The nanobody covers a largely hydrophobic helical face, and the adjoining C-terminal tail, of a peptidoglycan-binding domain-containing protein from Priestia. All structures and binding effects here are model predictions, so experiments might show something different.

Target: MLIKYGDRGNQVQLIQRMLIHLGYSLFGGADGIFGSSTLKAVEAFQQALYLQVDGLVGPKTLEKLYIKFNKTMF

Starting nanobody: QVQLVESGGGLVQAGGSLRLSCAASRRISNSLADAWFRQAPGKEREFVAKILGLINRTTYGDSVKGRFTISRDNAEYLVYLQMDSLKPEDTAVYYCAARIFRASRSSGDPEVYWGQGTQVTVSS

Predicted complex (target, then binder):
Amino acid sequence: MLIKYGDRGNQVQLIQRMLIHLGYSLFGGADGIFGSSTLKAVEAFQQALYLQVDGLVGPKTLEKLYIKFNKTMF
Amino acid sequence: QVQLVESGGGLVQAGGSLRLSCAASRRISNSLADAWFRQAPGKEREFVAKILGLINRTTYGDSVKGRFTISRDNAEYLVYLQMDSLKPEDTAVYYCAARIFRASRSSGDPEVYWGQGTQVTVSS
Repeated sequence: MLIKYGDRGNQVQLIQRMLIHLGYSLFGGADGIFGSSTLKAVEAFQQALYLQVDGLVGPKTLEKLYIKFNKTMF
Repeated sequence: QVQLVESGGGLVQAGGSLRLSCAASRRISNSLADAWFRQAPGKEREFVAKILGLINRTTYGDSVKGRFTISRDNAEYLVYLQMDSLKPEDTAVYYCAARIFRASRSSGDPEVYWGQGTQVTVSS
């Protein structure tokens, strides 16, 4: 699964809410629209987690997002 | 409020199979993670399985690995637990749980919701 600039929907909103929870700023909040501010937040997250900084939310970026939530899942 | 409802429990002979289902009363598309737990009388609640909704990553408790399978219907909020090769020690009340962001656009933390439980009884 790959989620990127221009995508929209519930999966985008979940990613946005995870980024906001981790402290990244998003214009318009978690609106379910992968726009410029979401792109910048993803790139900042990728850089902070030593991922390829490509702005693409693929399996590796999603795994790192879940790792940051791991202790609070259940 | 979201309510989770388990179904599919019952009485089954050892070696048999059951499929549990978990349905949400509303707002199913914003679940971050889903899980099954179980509790036998006099014992602590035990983790059974979880699935991470964005990547479909599954994790199992050691006692059920290889016998149970968690899955999720992406089109509807339906979470399943397929239980195969059942043993008497699998007898418990099974609970589904979900980590759900509220529908609000606010930055609130995701909350954990629990079902009421469904009884599974495995006879020898």

Numbering runs sequentially along each chain, not by an antibody scheme.

## Design 1: D109E

Asp109 in CDR3 hydrogen-bonds to the target's His21. The model output for D109E is essentially unaltered binding. The longer glutamate keeps that bond and also reaches the target's Thr72, but the starting design remains the running best.

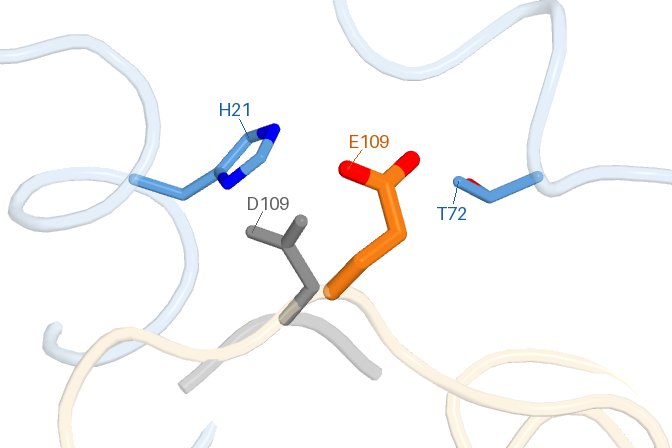
D109E near the target's His21 and Thr72, with the old side chain gray, the new one orange and target residues blue. Here and below, any dashes link polar atoms that lie close in one sampled model; some don't hold up in repeat predictions, and the text doesn't count them.

## Design 2: L52W

Leu52 in CDR2 rests against the target's Tyr66. The binding outlook for L52W is likely neutral, and it is not kept. Tryptophan meets the same tyrosine, so its extra bulk apparently buys nothing.

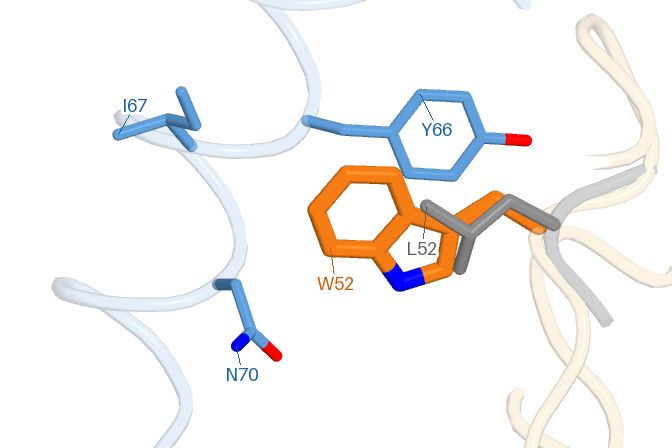
L52W near the target's Tyr66, Ile67 and Asn70.

## Design 3: N30L

Asn30 in CDR1 only grazes the target's Leu14. With N30L applied, predicted binding is enhanced, making this the running best. Leucine packs against the target's Gln11 and Leu14, probably covering greasy surface that suits an amide poorly.

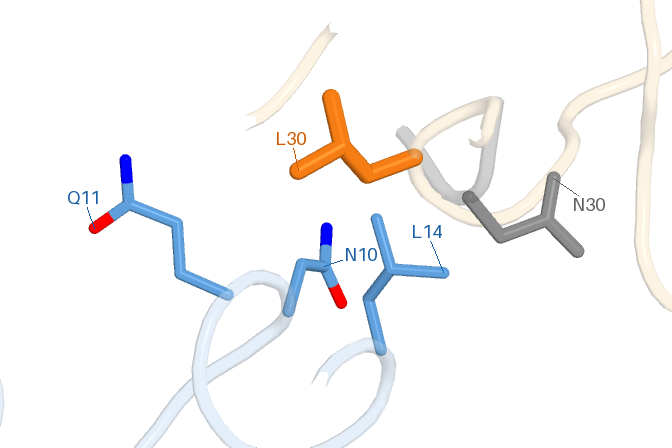
N30L near the target's Asn10, Gln11 and Leu14.

## Design 4: L32I+A33L

In CDR1, Leu32 contacts the target's Met18, Tyr66, Phe69 and Met73, while Ala33 touches Met73 and Phe74. The model gives impaired binding, so both substitutions are dropped. Ile32 packs only on the target's Leu14 and Phe69, and Leu33 trades Met73 for Thr72. Either change of shape could be responsible.

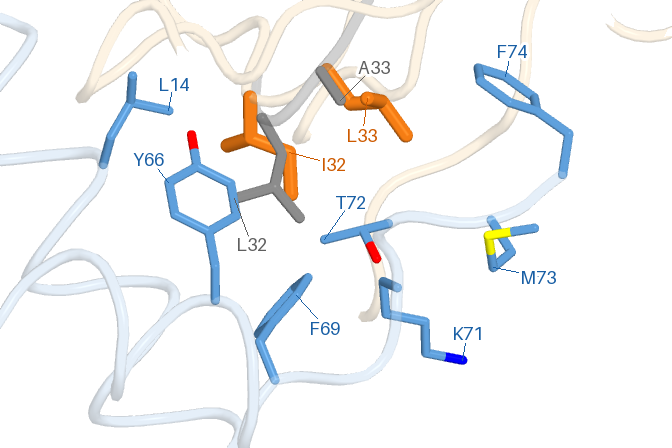
L32I+A33L near the target's Leu14, Tyr66, Phe69, Met73 and Phe74.

## Design 5: A97Y

Ala97, at the base of CDR3, touches the target's Phe74. The predicted outlook for A97Y is strongly negative, and it is discarded. Tyrosine hydrogen-bonds to the target's Met73 backbone, but the binder's Phe37, Arg99 and Val112 all lose Phe74. The ring probably crowds the pocket that holds it.

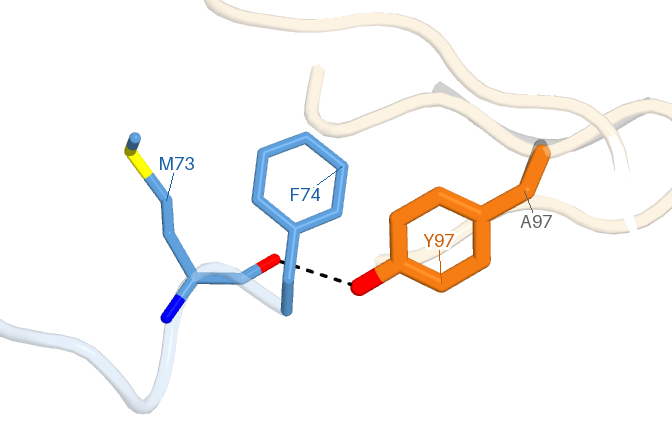
A97Y near the target's Met73 and Phe74.

## Design 6: G108N+P110F

In CDR3, Gly108 brushes the target's His21 and Pro110 packs against Phe69. With both substitutions applied, modelled binding is maintained and the running best stands. Asn108 finds no stable partner. Phe110 adds the target's Leu14 and Arg17, but the binder's Phe101 loses Leu14 and Met18, so gains and losses may cancel.

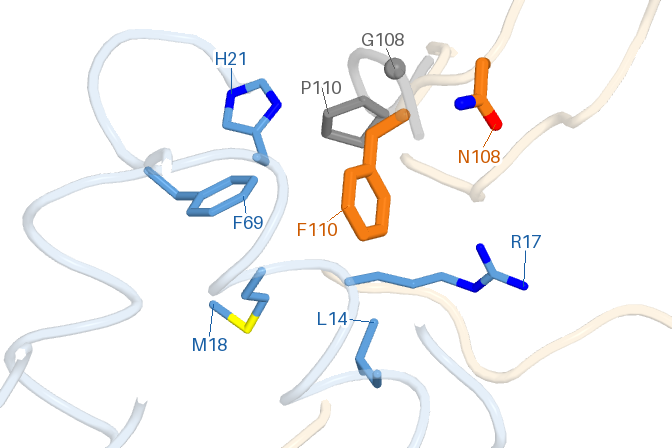
G108N+P110F near the target's Leu14, Arg17, His21 and Phe69.

## Design 7: R99S

Arg99 in CDR3 lies against the target's Met73 and Phe74, hydrogen-bonding to the Met73 backbone. The model output for R99S is improved binding, and it becomes the running best. Serine bonds to the target's Thr72 backbone and keeps Phe74, while the binder's Phe101 gains His21 and Pro110 gains Thr72. A small polar side chain may let the loop settle closer.

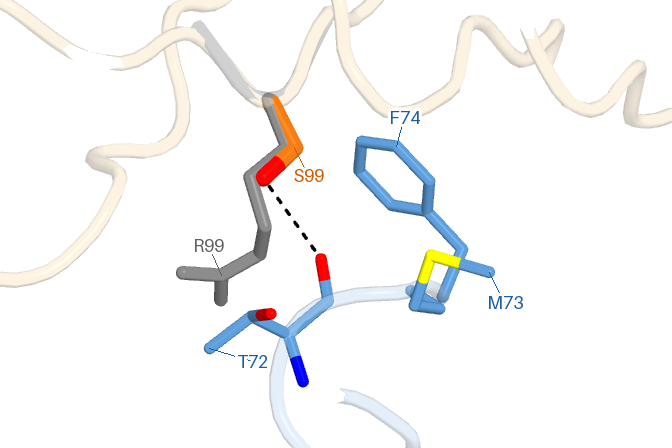
R99S near the target's Thr72, Met73 and Phe74.

## Design 8: L32A+P110S

Leu32 sits among the target's Met18, Tyr66, Phe69 and Met73, and Pro110 rests on Thr72. The predicted outlook is negative, and neither change is kept. Ala32 retains Phe69 and its backbone bond to Tyr66, while Ser110 hardly reaches the target. Both lose packing, so this pair cannot tell us which matters.

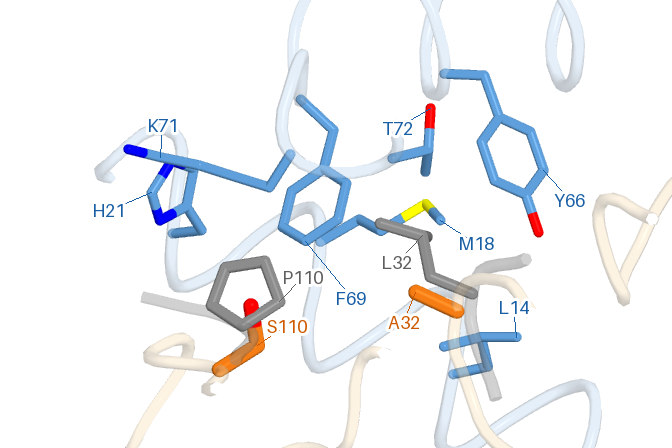
L32A+P110S near the target's Met18, Tyr66, Phe69 and Thr72.

## Design 9: L30N

Leu30 covers the target's Asn10, Gln11 and Leu14. With L30N applied, predicted binding is reduced, so leucine stays. Asparagine merely skims the target's Gln13 and Leu14, which supports the idea that nonpolar packing pays here.

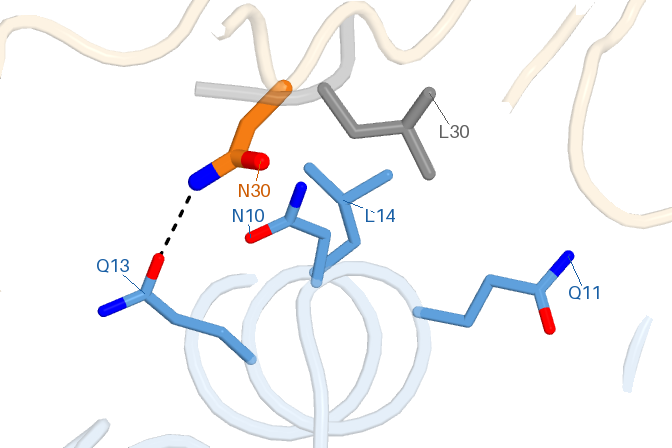
L30N near the target's Asn10, Gln11, Gln13 and Leu14.

## Design 10: L30D+S99G

Leu30 covers that same patch, while Ser99 bonds to the target's Thr72 backbone and touches Phe74. The model gives impaired binding, and the pair is dropped. Both new residues make only faint contact. A carboxylate beside the target's Leu14 and the missing serine hydroxyl are each plausible costs.

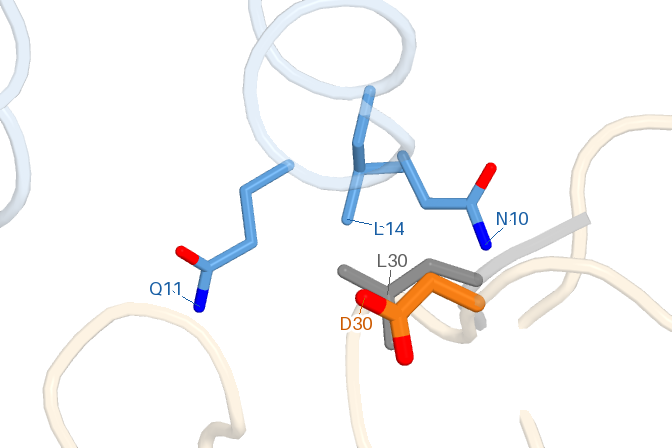
L30D near the target's Asn10, Gln11 and Leu14.

## Design 11: L32G+S99G

Leu32 lies in the cluster around the target's Tyr66 and Phe69, and Ser99 holds the tail at Thr72 and Phe74. The predicted outlook is sharply negative, so the running best is unchanged. Neither glycine makes much contact, and the backbone bonds from binder positions 32 and 53 to the target's Tyr66 disappear. Added loop flexibility may compound the lost packing.

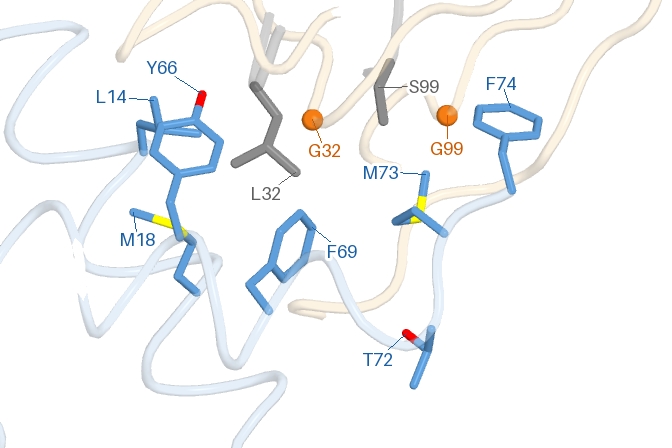
L32G+S99G near the target's Tyr66, Phe69, Thr72 and Phe74.

## Design 12: L30N+P110A

Leu30 packs on the target's Asn10, Gln11 and Leu14, and Pro110 on Thr72. With both replaced, modelled binding is greatly reduced, and the design is set aside. The binder shifts, Asn30 loses contact and Ala110 meets the target's Met73. L30N alone cost less, suggesting that losing proline adds to the damage.

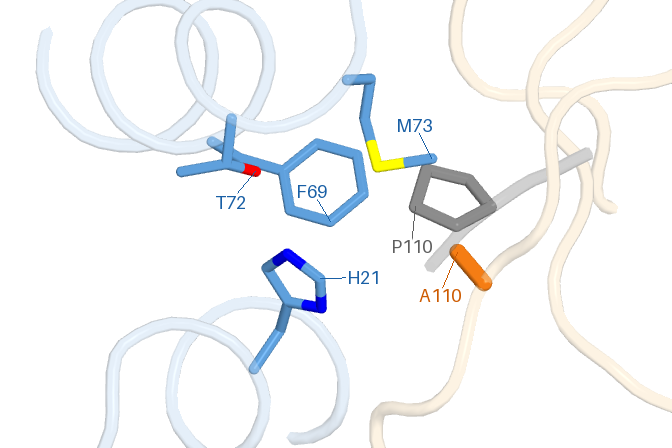
P110A near the target's His21, Phe69, Thr72 and Met73.

## Design 13: S104Y+R105K

In CDR3, Ser104 grazes the target's Arg17 and Arg105 has no lasting contact. The model output is about the same binding, and neither is carried forward. Tyr104 finds no partner, and Lys105 bonds to the target's Arg17 through its backbone, so these side chains probably matter little.

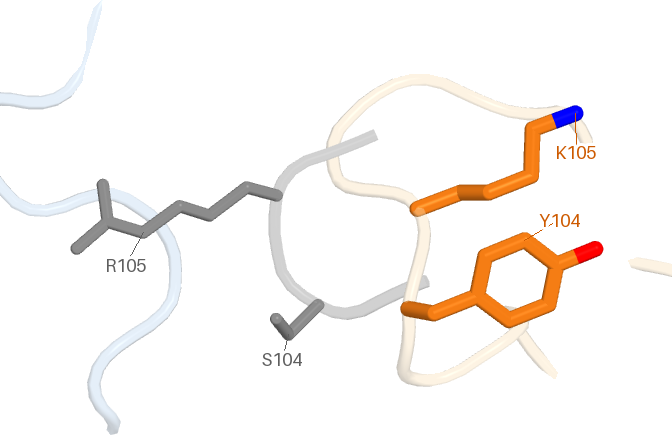
S104Y+R105K, with the old binder laid onto the new pose and no target residue close enough to draw.

## Design 14: I55L+I100V

Ile55 in CDR2 packs against the target's Leu62 and Tyr66, while Ile100 in CDR3 makes no regular contact. The predicted outlook is positive, and this becomes the running best. Leu55 adds the target's Pro59 and Glu63, and Val100 stays off the interface. Leucine's shape may fit that helix better, though an indirect effect of valine is possible.

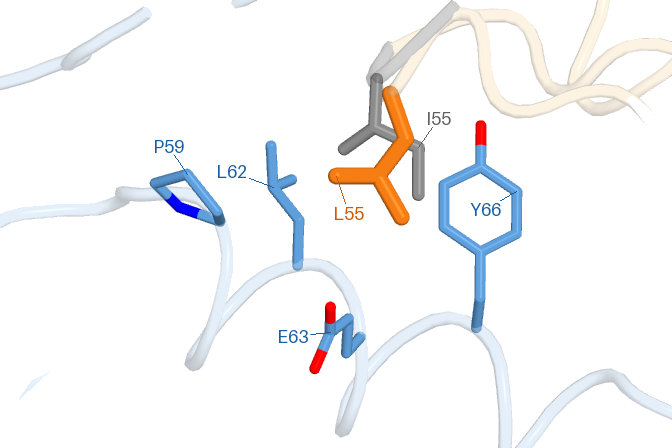
I55L near the target's Pro59, Leu62, Glu63 and Tyr66.

## Design 15: L32A+D109E

Leu32 contacts the target's Met18, Tyr66, Phe69 and Met73, and Asp109 hydrogen-bonds to His21. With both substitutions applied, predicted binding is enhanced, giving a new running best. Ala32 packs on the target's Leu14 and Met73 and keeps its backbone bond to Tyr66. Glu109 leaves His21 to pack on Phe69 and bond to Thr72.

D109E was neutral in an earlier background and L32A was never tried alone, so neither can take the credit. Still, leucine is evidently dispensable at 32, which casts suspicion on P110S in design 8.

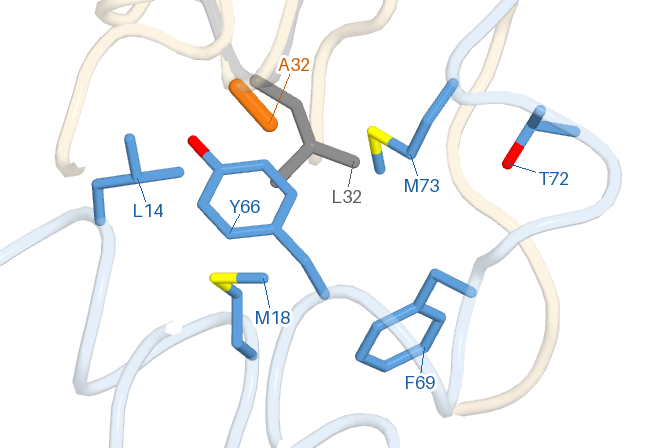
L32A near the target's Leu14, Met18, Tyr66, Phe69 and Met73.

## Design 16: P110S

Pro110 now rests on the target's Phe69 and Thr72. The model output for P110S is severely impaired binding, so proline stays. Serine only brushes the target's Phe69 and Lys71. Since phenylalanine was tolerated in design 6, the likelier loss is nonpolar packing rather than proline's rigidity alone.

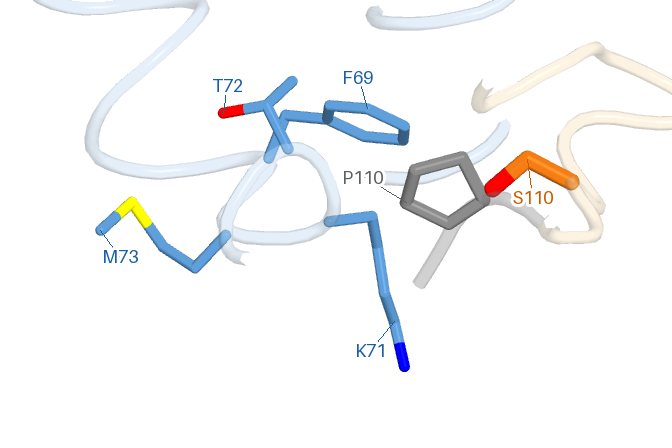
P110S near the target's Phe69, Lys71, Thr72 and Met73.

## Design 17: A33T

Ala33 touches the target's Met73 and Phe74. The predicted outlook for A33T is strongly negative, and it is not kept. Threonine hydrogen-bonds to the target's Asn70 but loses Met73, and the binder shifts, breaking the bond from its Ser29 to the target's Arg17. As leucine here also featured in a poorer design, space is probably tight.

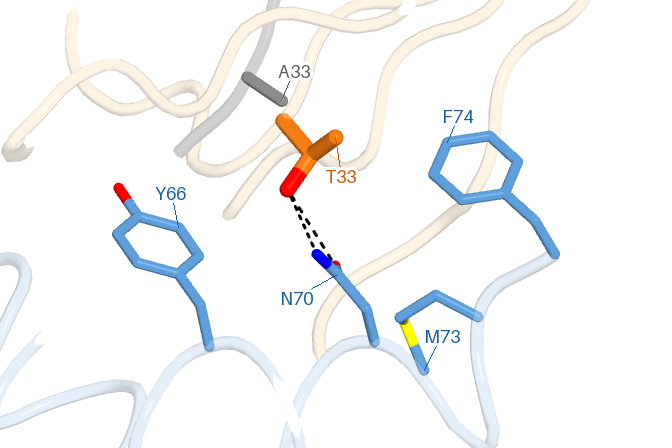
A33T near the target's Tyr66, Asn70, Met73 and Phe74.

## What the predictions favor

The overall best is design 15, carrying N30L+L32A+I55L+R99S+I100V+D109E. It has a confidently modelled interface and is predicted to bind far better than the start.

Final nanobody: QVQLVESGGGLVQAGGSLRLSCAASRRISLSAADAWFRQAPGKEREFVAKILGLLNRTTYGDSVKGRFTISRDNAEYLVYLQMDSLKPEDTAVYYCAASVFRASRSSGEPEVYWGQGTQVTVSS

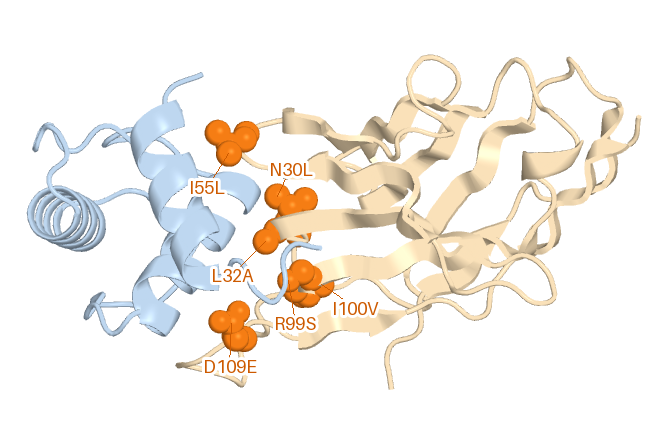
The final complex, with the target pale blue, the binder pale orange and side chains that differ from the start as orange spheres.

On the helical face, the predictions favor nonpolar binder side chains: leucine at 30 over the target's Leu14, proline or possibly phenylalanine at 110 against Phe69, and Phe101 across Leu14, Met18 and Phe69. The target's Tyr66 is held by the binder's Leu52, Leu54 and Leu55 and by backbone bonds from 32, 53 and 54, while the binder's Arg57 pairs with the target's Glu63.

Around the target's tail, they favor small residues: alanine at 33 and 97, leaving Phe74 room beside the binder's Phe37, and serine at 99 to bond to the Thr72 backbone. Alanine at 32 does well together with glutamate at 109.

Avoid polar residues at 30, serine or alanine at 110, and larger side chains at 33 or 97. Glycine at 32 or 99 is also suspect, though it was only tried in pairs. In these models, a new hydrogen bond does not make up for disrupted packing around the target's tail.